User: A tyrosine on a strand of stringent starvation protein B, from Sphingomonas, lies against two helices of an 89-residue minibinder. These are the sequences.

Target: MSDGLPDSLIPYDEIVQEALRAVVGRVLGSVAANGGLPGDHHFYITFKTHAAGVDIPQRLIERFPDEMTIVMQNRYWDLVVDDERFSVGLSFNQVASKLVIPYAAVTGFHDPSVNFELRFQAQDGPDGPDPHDEAENDGPTVVPVEDGSNVVAVDFKRKK

Starting binder: SPSDEELIAELRYRLPEMIRLAKRGDLRKAERVLERMVEIAEDISDDAIERFINKRFRWVRRHAGGNEAVRRFVDRMFKAFVDIIERNQ

Structure prediction before any mutation:
Amino acid sequence: MSDGLPDSLIPYDEIVQEALRAVVGRVLGSVAANGGLPGDHHFYITFKTHAAGVDIPQRLIERFPDEMTIVMQNRYWDLVVDDERFSVGLSFNQVASKLVIPYAAVTGFHDPSVNFELRFQAQDGPDGPDPHDEAENDGPTVVPVEDGSNVVAVDFKRKK
Amino acid sequence: SPSDEELIAELRYRLPEMIRLAKRGDLRKAERVLERMVEIAEDISDDAIERFINKRFRWVRRHAGGNEAVRRFVDRMFKAFVDIIERNQ
Repeated sequence: MSDGLPDSLIPYDEIVQEALRAVVGRVLGSVAANGGLPGDHHFYITFKTHAAGVDIPQRLIERFPDEMTIVMQNRYWDLVVDDERFSVGLSFNQVASKLVIPYAAVTGFHDPSVNFELRFQAQDGPDGPDPHDEAENDGPTVVPVEDGSNVVAVDFKRKK
Repeated sequence: SPSDEELIAELRYRLPEMIRLAKRGDLRKAERVLERMVEIAEDISDDAIERFINKRFRWVRRHAGGNEAVRRFVDRMFKAFVDIIERNQ
């Protein structure tokens, strides 16, 4: 039952999510066209490893069964970008791998050089520090997740 | 020499220390902790660094959120770890 408002027949949440994921595609397309990352830009891209359309070596799925964060800085190759996905060559534990990642699988995009971040309504996995690590310190270390920088967070109302 | 497990345990211990020091503006001490963490990362395998980044990146970014000094130290730590991995390739 809605909170006094009717459910929208226009799927605004899906449309906004697709638009924000398209930003990732536009940025990566620019990098591919430029032949590299400009200046000090470098990207941390997080995606769900079991999402539909993800094609990465099985060893990486086994190592990162929920989400994986990849880094595009200096050592990547064969960046190919289209409207639905990108592929990129990266080394993990000195093993060259080809990764194919649909934008729909992406849960985060971050460029620390300009403090730019896109976060999608991702399921947070158990990717935080162990509670025991924090319990051994003098009090909890709580830091706000929002810092007023280039972070774009889209808050979609969840039903029920 | 220490194992990956021992060195990762030290990184886990020092990360909150660096954050606390940066939060209270003790930037010289936070710098020394960062330097020690980078030294540790030089001695662990690429696989261990990769796992550390994947396990800590999103939580630490959220944790650092509204504090500029914490954000700067965290970002420098991750970049240093990535630089080590790329150099080893």

What surrounds that tyrosine?

Reply: The target's Tyr44 belongs to a site made mostly of strands and loops, met by the binder's third and fourth helices. All structures and outcomes here come from computer prediction, not from experiment. Each candidate is built from the incumbent, the best design so far, and compared with it.

User: The binder's Trp59, in helix 3, has no stable contact with the target. Does p.Trp59Met help or hurt?

Reply: It helps, as predicted, and joins the incumbent. Methionine makes no stable contact either, but the pose shifts: binder Arg58 gains a hydrogen bond to the backbone of target Thr107, and binder Lys79 meets target His42. A smaller, more flexible side chain may let the helices settle differently.

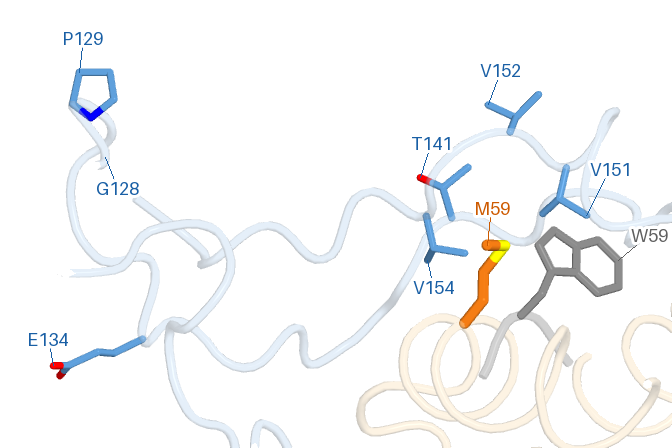
The p.Trp59Met edit, old side chain gray and new orange, with target residues including Pro129, Glu134 and Val152 in blue. Only one of the repeated predictions is pictured each time, with dashes for its possible hydrogen bonds; some don't hold up in repeat predictions, and the text doesn't count them.

User: Binder Lys55, in the same helix, also lacks a lasting contact. What's the likely effect of p.Lys55Ser?

Reply: Likely a gain in binding, so the incumbent now carries both Met59 and Ser55. The pose moves again, though serine finds no steady partner. The contacts leave this gain unexplained.

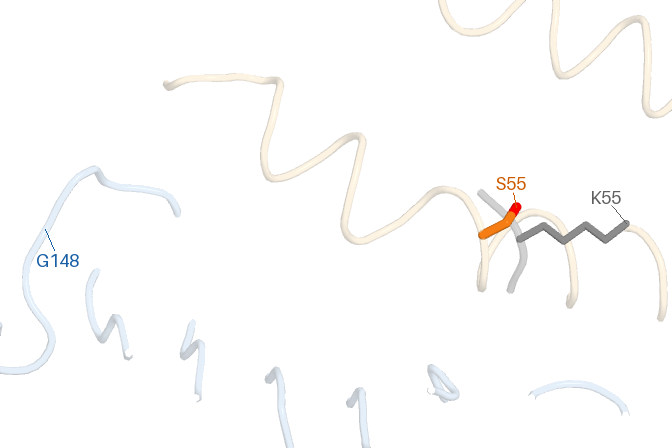
The p.Lys55Ser edit with target Gly148.

User: Binder Phe57 rests against target Tyr44 and His110. Is the p.Phe57Pro variant worse at binding the target than the incumbent?

Reply: Yes, it is predicted to be far worse, with no reliable pose. Proline removes the aromatic ring and cannot donate the backbone hydrogen bond that a helix needs. Lost packing and a distorted helix 3 could both contribute.

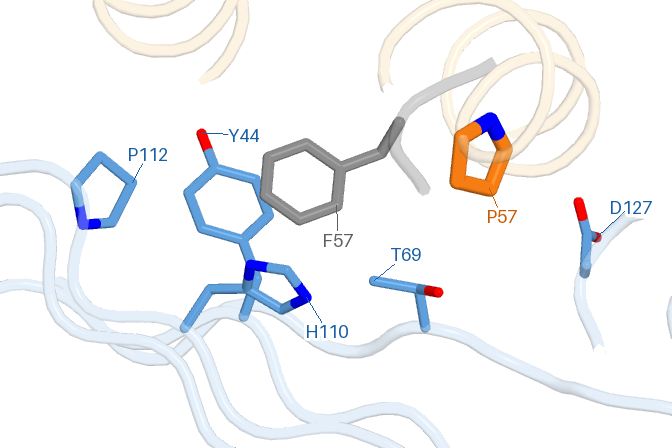
The p.Phe57Pro edit laid onto the incumbent's pose, with target Tyr44, Thr69, His110 and Pro112.

User: Binder Asn54 touches target Phe64 and Thr69 and hydrogen-bonds to the latter's backbone. Is the p.Asn54Gly variant worse at binding than the incumbent?

Reply: Yes, much worse in the prediction, and no convincing arrangement emerges. Glycine has no side chain to reach the strand's backbone or fill the space by Phe64. Its flexibility may also loosen the helix.

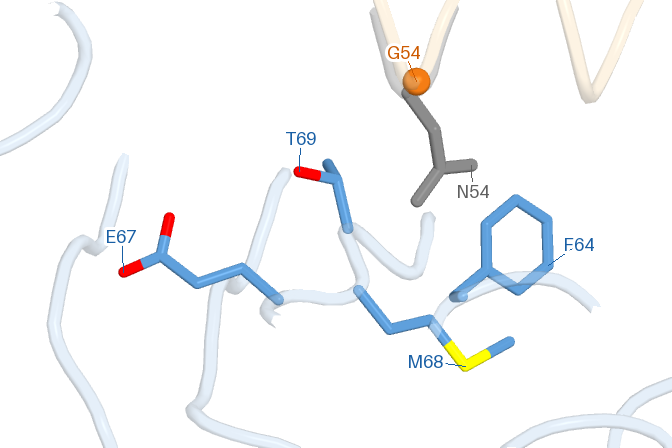
The p.Asn54Gly edit laid onto the incumbent's pose, with target Phe64, Glu67, Met68 and Thr69.

User: Binder Gly66 sits in the loop between helices 3 and 4, without a regular target partner. Which direction does binding move with p.Gly66Lys?

Reply: Nowhere; predicted binding stays about flat, and the incumbent keeps glycine. Lysine also goes unpartnered, while binder Arg61 picks up packing against target His110. The loop seems to tolerate a long, charged side chain without profiting from it.

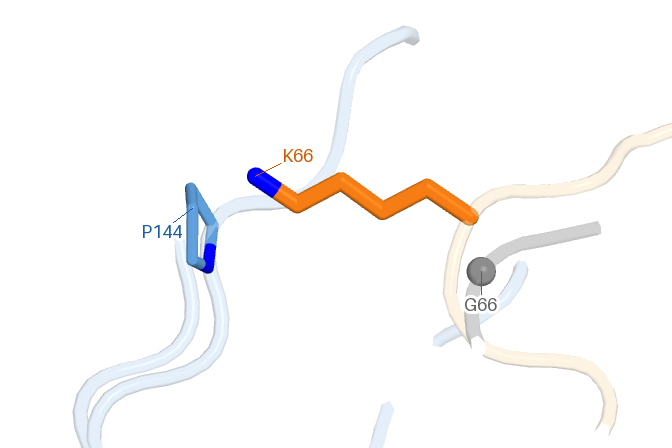
The p.Gly66Lys edit with target Pro144.

User: In helix 4, binder Asp75 lies against target Pro112. Does p.Asp75Gly help or hurt?

Reply: It is predicted to hurt badly. The contact disappears and the binder shifts. Its Asp47 leaves target Asn93 and meets Phe64, and its Glu50 comes off target Phe92. New links, including a salt bridge from binder Arg61 to target Glu117, do not compensate. Aspartate may help seat the helix, or glycine may simply make it too flexible.

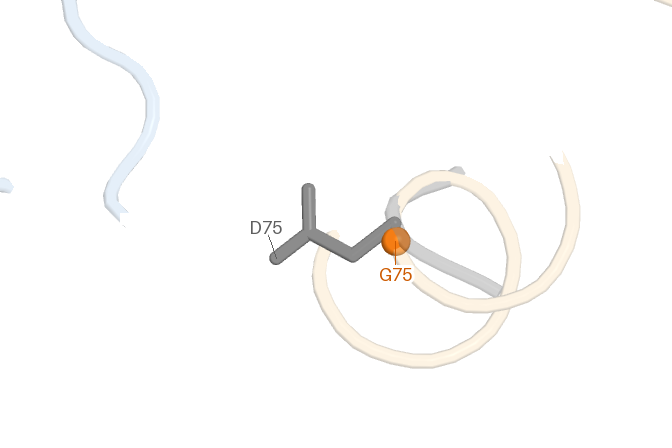
The p.Asp75Gly edit, with the old binder laid onto the new pose and no target residue near enough to draw.

User: Binder Glu50, in helix 3, forms a salt bridge with target Arg63, packs against Phe92 and hydrogen-bonds to the Asn93 backbone. What's the likely effect of p.Glu50Arg?

Reply: Likely a large loss in binding. In a shifted pose, arginine touches target Phe64 and Phe92 and bonds to the Thr69 backbone, but the links to Arg63 and Asn93 are gone. Binder Asp47 loses Asn93 too. Putting a positive charge beside Arg63 probably unseats this end of the helix.

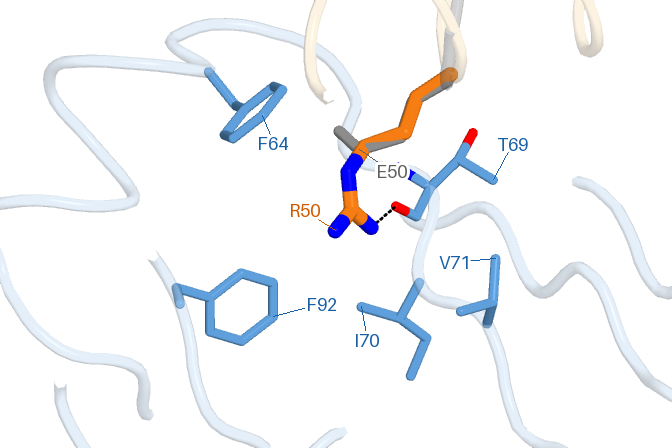
The p.Glu50Arg edit, with the old binder laid onto the new pose, beside target Phe64, Thr69 and Phe92.

User: Binder Arg71, in helix 4, leans on target Asn115. Is the p.Arg71Ser variant worse at binding the target than the incumbent?

Reply: Yes, it is computed to be worse. Serine keeps no steady contact. Binder Arg61 trades its hydrogen bond with Asn115 for one with target His110, and binder Arg58 releases the target's Thr107 backbone. The long arginine may help organize the contacts around Asn115.

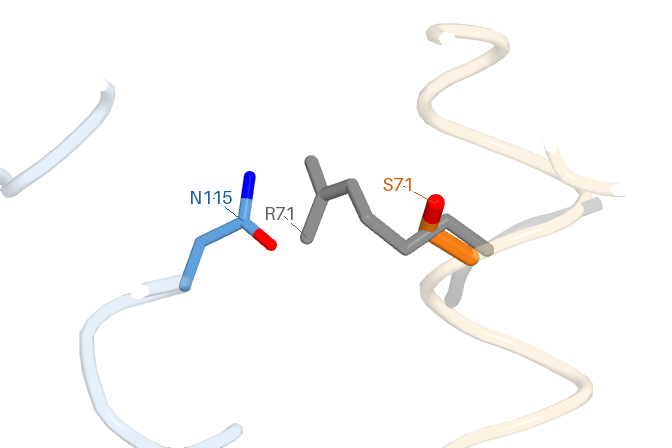
The p.Arg71Ser edit with target Asn115.

User: Farther along helix 4, binder Asp83 hydrogen-bonds to target Gln73. Is the p.Asp83Ala variant worse at binding than the incumbent?

Reply: Yes, far worse by prediction, leaving the binder without a dependable placement. Alanine suits helices but has no side-chain hydrogen-bond acceptor, so the missing polar link to Gln73 is a likelier cause than a weakened helix.

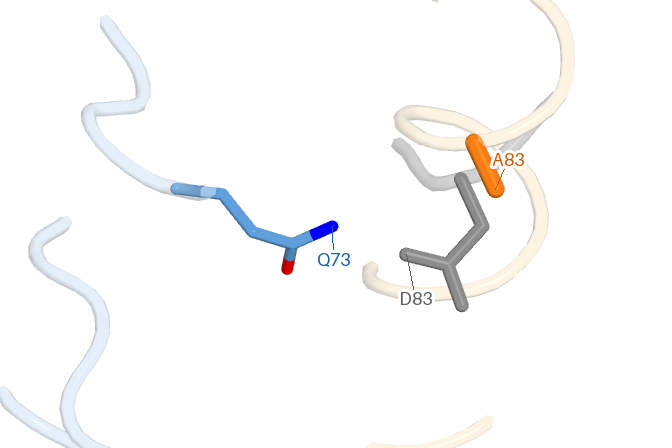
The p.Asp83Ala edit with target Gln73.

User: Binder Glu86 lies against the target's Gln73, Asn74 and Arg75 loop, hydrogen-bonding to the Gln73 and Asn74 side chains and the Asn74 and Arg75 backbone. Which direction does binding move with p.Glu86Gln?

Reply: Sharply downward in the prediction, with no trustworthy pose. Glutamine is nearly the same size, but it is neutral and replaces an accepting oxygen with a donating amide group. This loop appears to need a carboxylate that can receive hydrogen bonds from several directions.

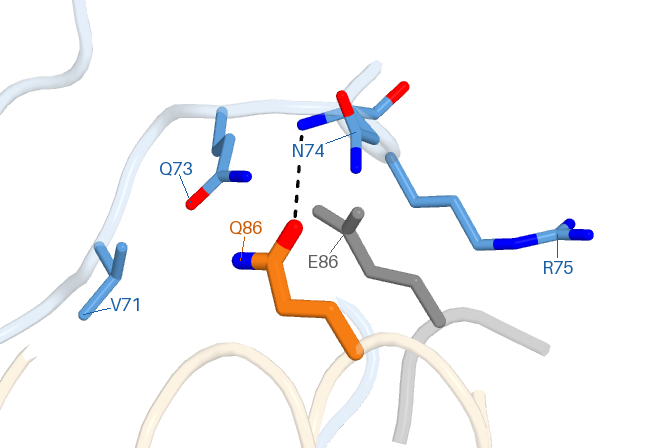
The p.Glu86Gln edit with target Val71, Gln73, Asn74 and Arg75.

User: Back to binder Glu50, which reaches target Arg63, Phe92 and Asn93. Does p.Glu50Asp help or hurt?

Reply: It hurts greatly, as modelled, and the pose becomes uncertain. Aspartate keeps the negative charge but is one carbon shorter, perhaps too short to join Arg63 and the Asn93 backbone. Taken with the arginine candidate, this suggests that both charge and reach matter.

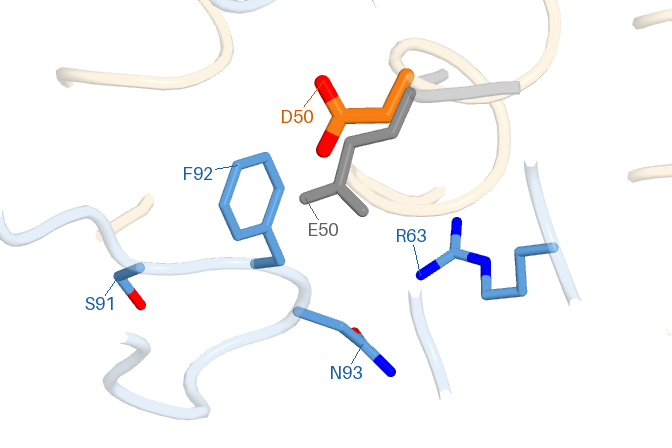
The p.Glu50Asp edit with target Arg63, Ser91, Phe92 and Asn93.

User: Consider binder Arg71 again, packed against target Asn115. What's the likely effect of p.Arg71Glu?

Reply: Likely a steep loss in binding, even though glutamate hydrogen-bonds to Asn115. Binder Arg58 parts from target Thr107, while binder Arg61 pairs with target Glu117. The computed penalty grows from neutral serine to negative glutamate, so positive charge may matter here as well as length.

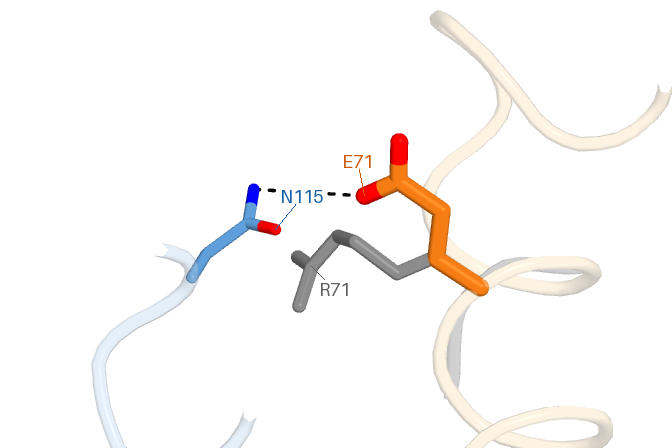
The p.Arg71Glu edit with target Asn115.

User: Binder Arg58 packs against target Thr46 and Thr107, hydrogen-bonds to Thr107 and forms a salt bridge with Glu67. Is the p.Arg58Val variant worse at binding the target than the incumbent?

Reply: No, it is predicted to be roughly equivalent, and arginine stays. Valine retains only the Thr46 packing. Binder Arg61 gains a salt bridge with target Glu117, which may offset the losses, or Arg58's polar links may be worth little. This also cautions against blaming the results at binder position 71 on Thr107 alone.

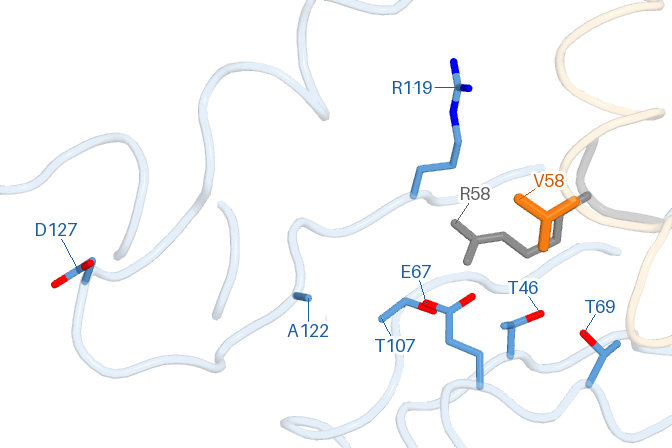
The p.Arg58Val edit with target residues including Thr46, Glu67, Thr107 and Arg119.

User: Binder Phe78, in helix 4, sits against target Tyr44. Is the p.Phe78Tyr variant worse at binding than the incumbent?

Reply: Yes, the prediction is far worse and offers no credible pose. Tyrosine adds just a hydroxyl group, which needs room and, if buried, a hydrogen-bond partner. The packing around Tyr44 may not provide them.

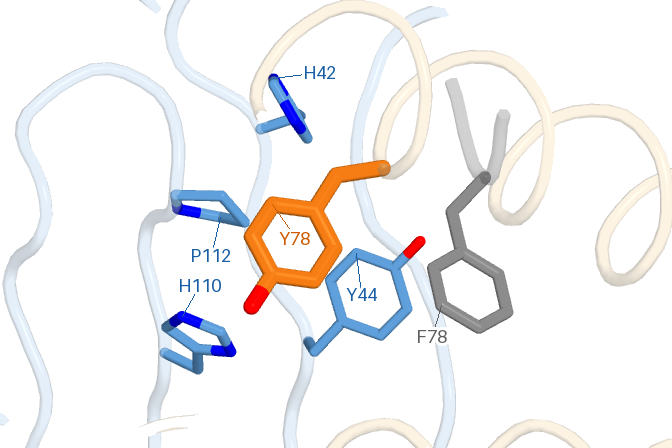
The p.Phe78Tyr edit with target His42, Tyr44, His110 and Pro112.

User: Binder Lys79 hydrogen-bonds to target Gln73. Which direction does binding move with p.Lys79Glu?

Reply: Downward, by a wide predicted margin. Glutamate bonds to target His42 instead, and the pose shifts, costing binder Glu86 its packing on Gln73 and binder Asp47 its backbone bond to target Asn93. The edit swaps a donor for an acceptor and puts another negative charge near binder Asp75 and Asp83, plausibly upsetting the network around Gln73.

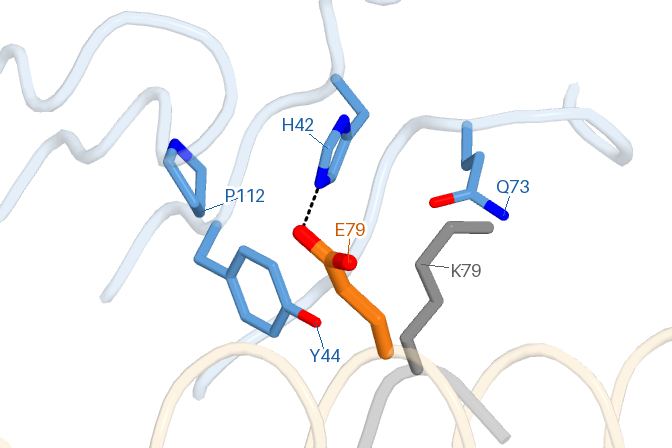
The p.Lys79Glu edit with target His42, Tyr44, Gln73 and Pro112.

User: Return to binder Glu86, with its hydrogen bonds to the target loop from Gln73 to Arg75. Does p.Glu86Lys help or hurt?

Reply: It is expected to hurt severely, and no placement is well supported. Lysine cannot accept those bonds, and it brings positive charge toward Arg75. As with glutamine, losing the carboxylate is the likely cause.

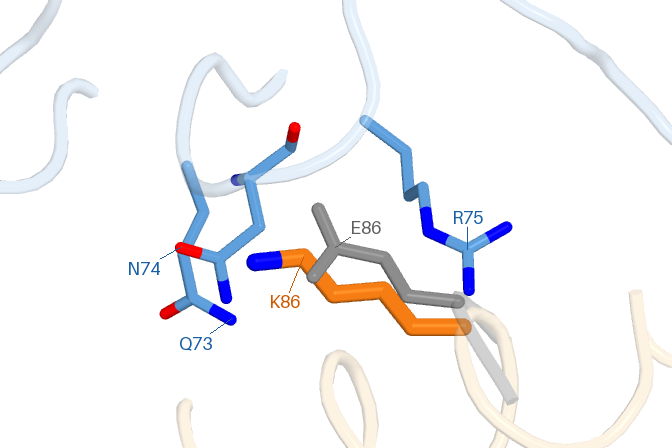
The p.Glu86Lys edit laid onto the incumbent's pose, with target Gln73, Asn74 and Arg75.

User: Which design is best overall, and what does this target want?

Reply: The best carries p.Lys55Ser + p.Trp59Met. It is predicted to bind far better than the start, with a confidently modelled interface, although neither edited residue steadily touches the target.

Final binder: SPSDEELIAELRYRLPEMIRLAKRGDLRKAERVLERMVEIAEDISDDAIERFINSRFRMVRRHAGGNEAVRRFVDRMFKAFVDIIERNQ

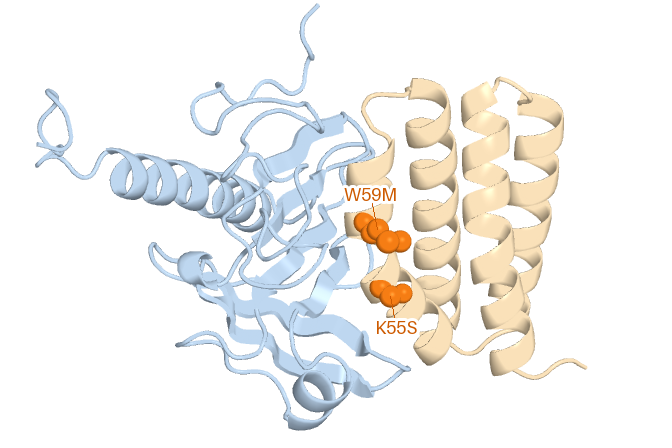
The final complex, target pale blue and binder pale orange, with the side chains of Ser55 and Met59 as orange spheres.

On helix 3, the predictions favor a full-length glutamate at binder position 50, facing target Arg63 and Asn93, and asparagine at 54 for the target's Thr69 backbone. Over target Tyr44, they favor phenylalanine at binder positions 57 and 78. On helix 4, they favor Lys79, Asp83 and Glu86 gathered around the target's Gln73 loop, with Arg71 by target Asn115 and Asp75 by target Pro112. Binder positions 58 and 66 tolerate the replacements tried, while 55 and 59 do better with the smaller serine and methionine.

The predictions weigh against glycine or proline at the helical contacts tested, and against charge reversal at binder positions 50, 71, 79 and 86. They also disfavor near matches at the key contacts: a shorter acid at 50, an added hydroxyl at 78 or a neutral amide at 86.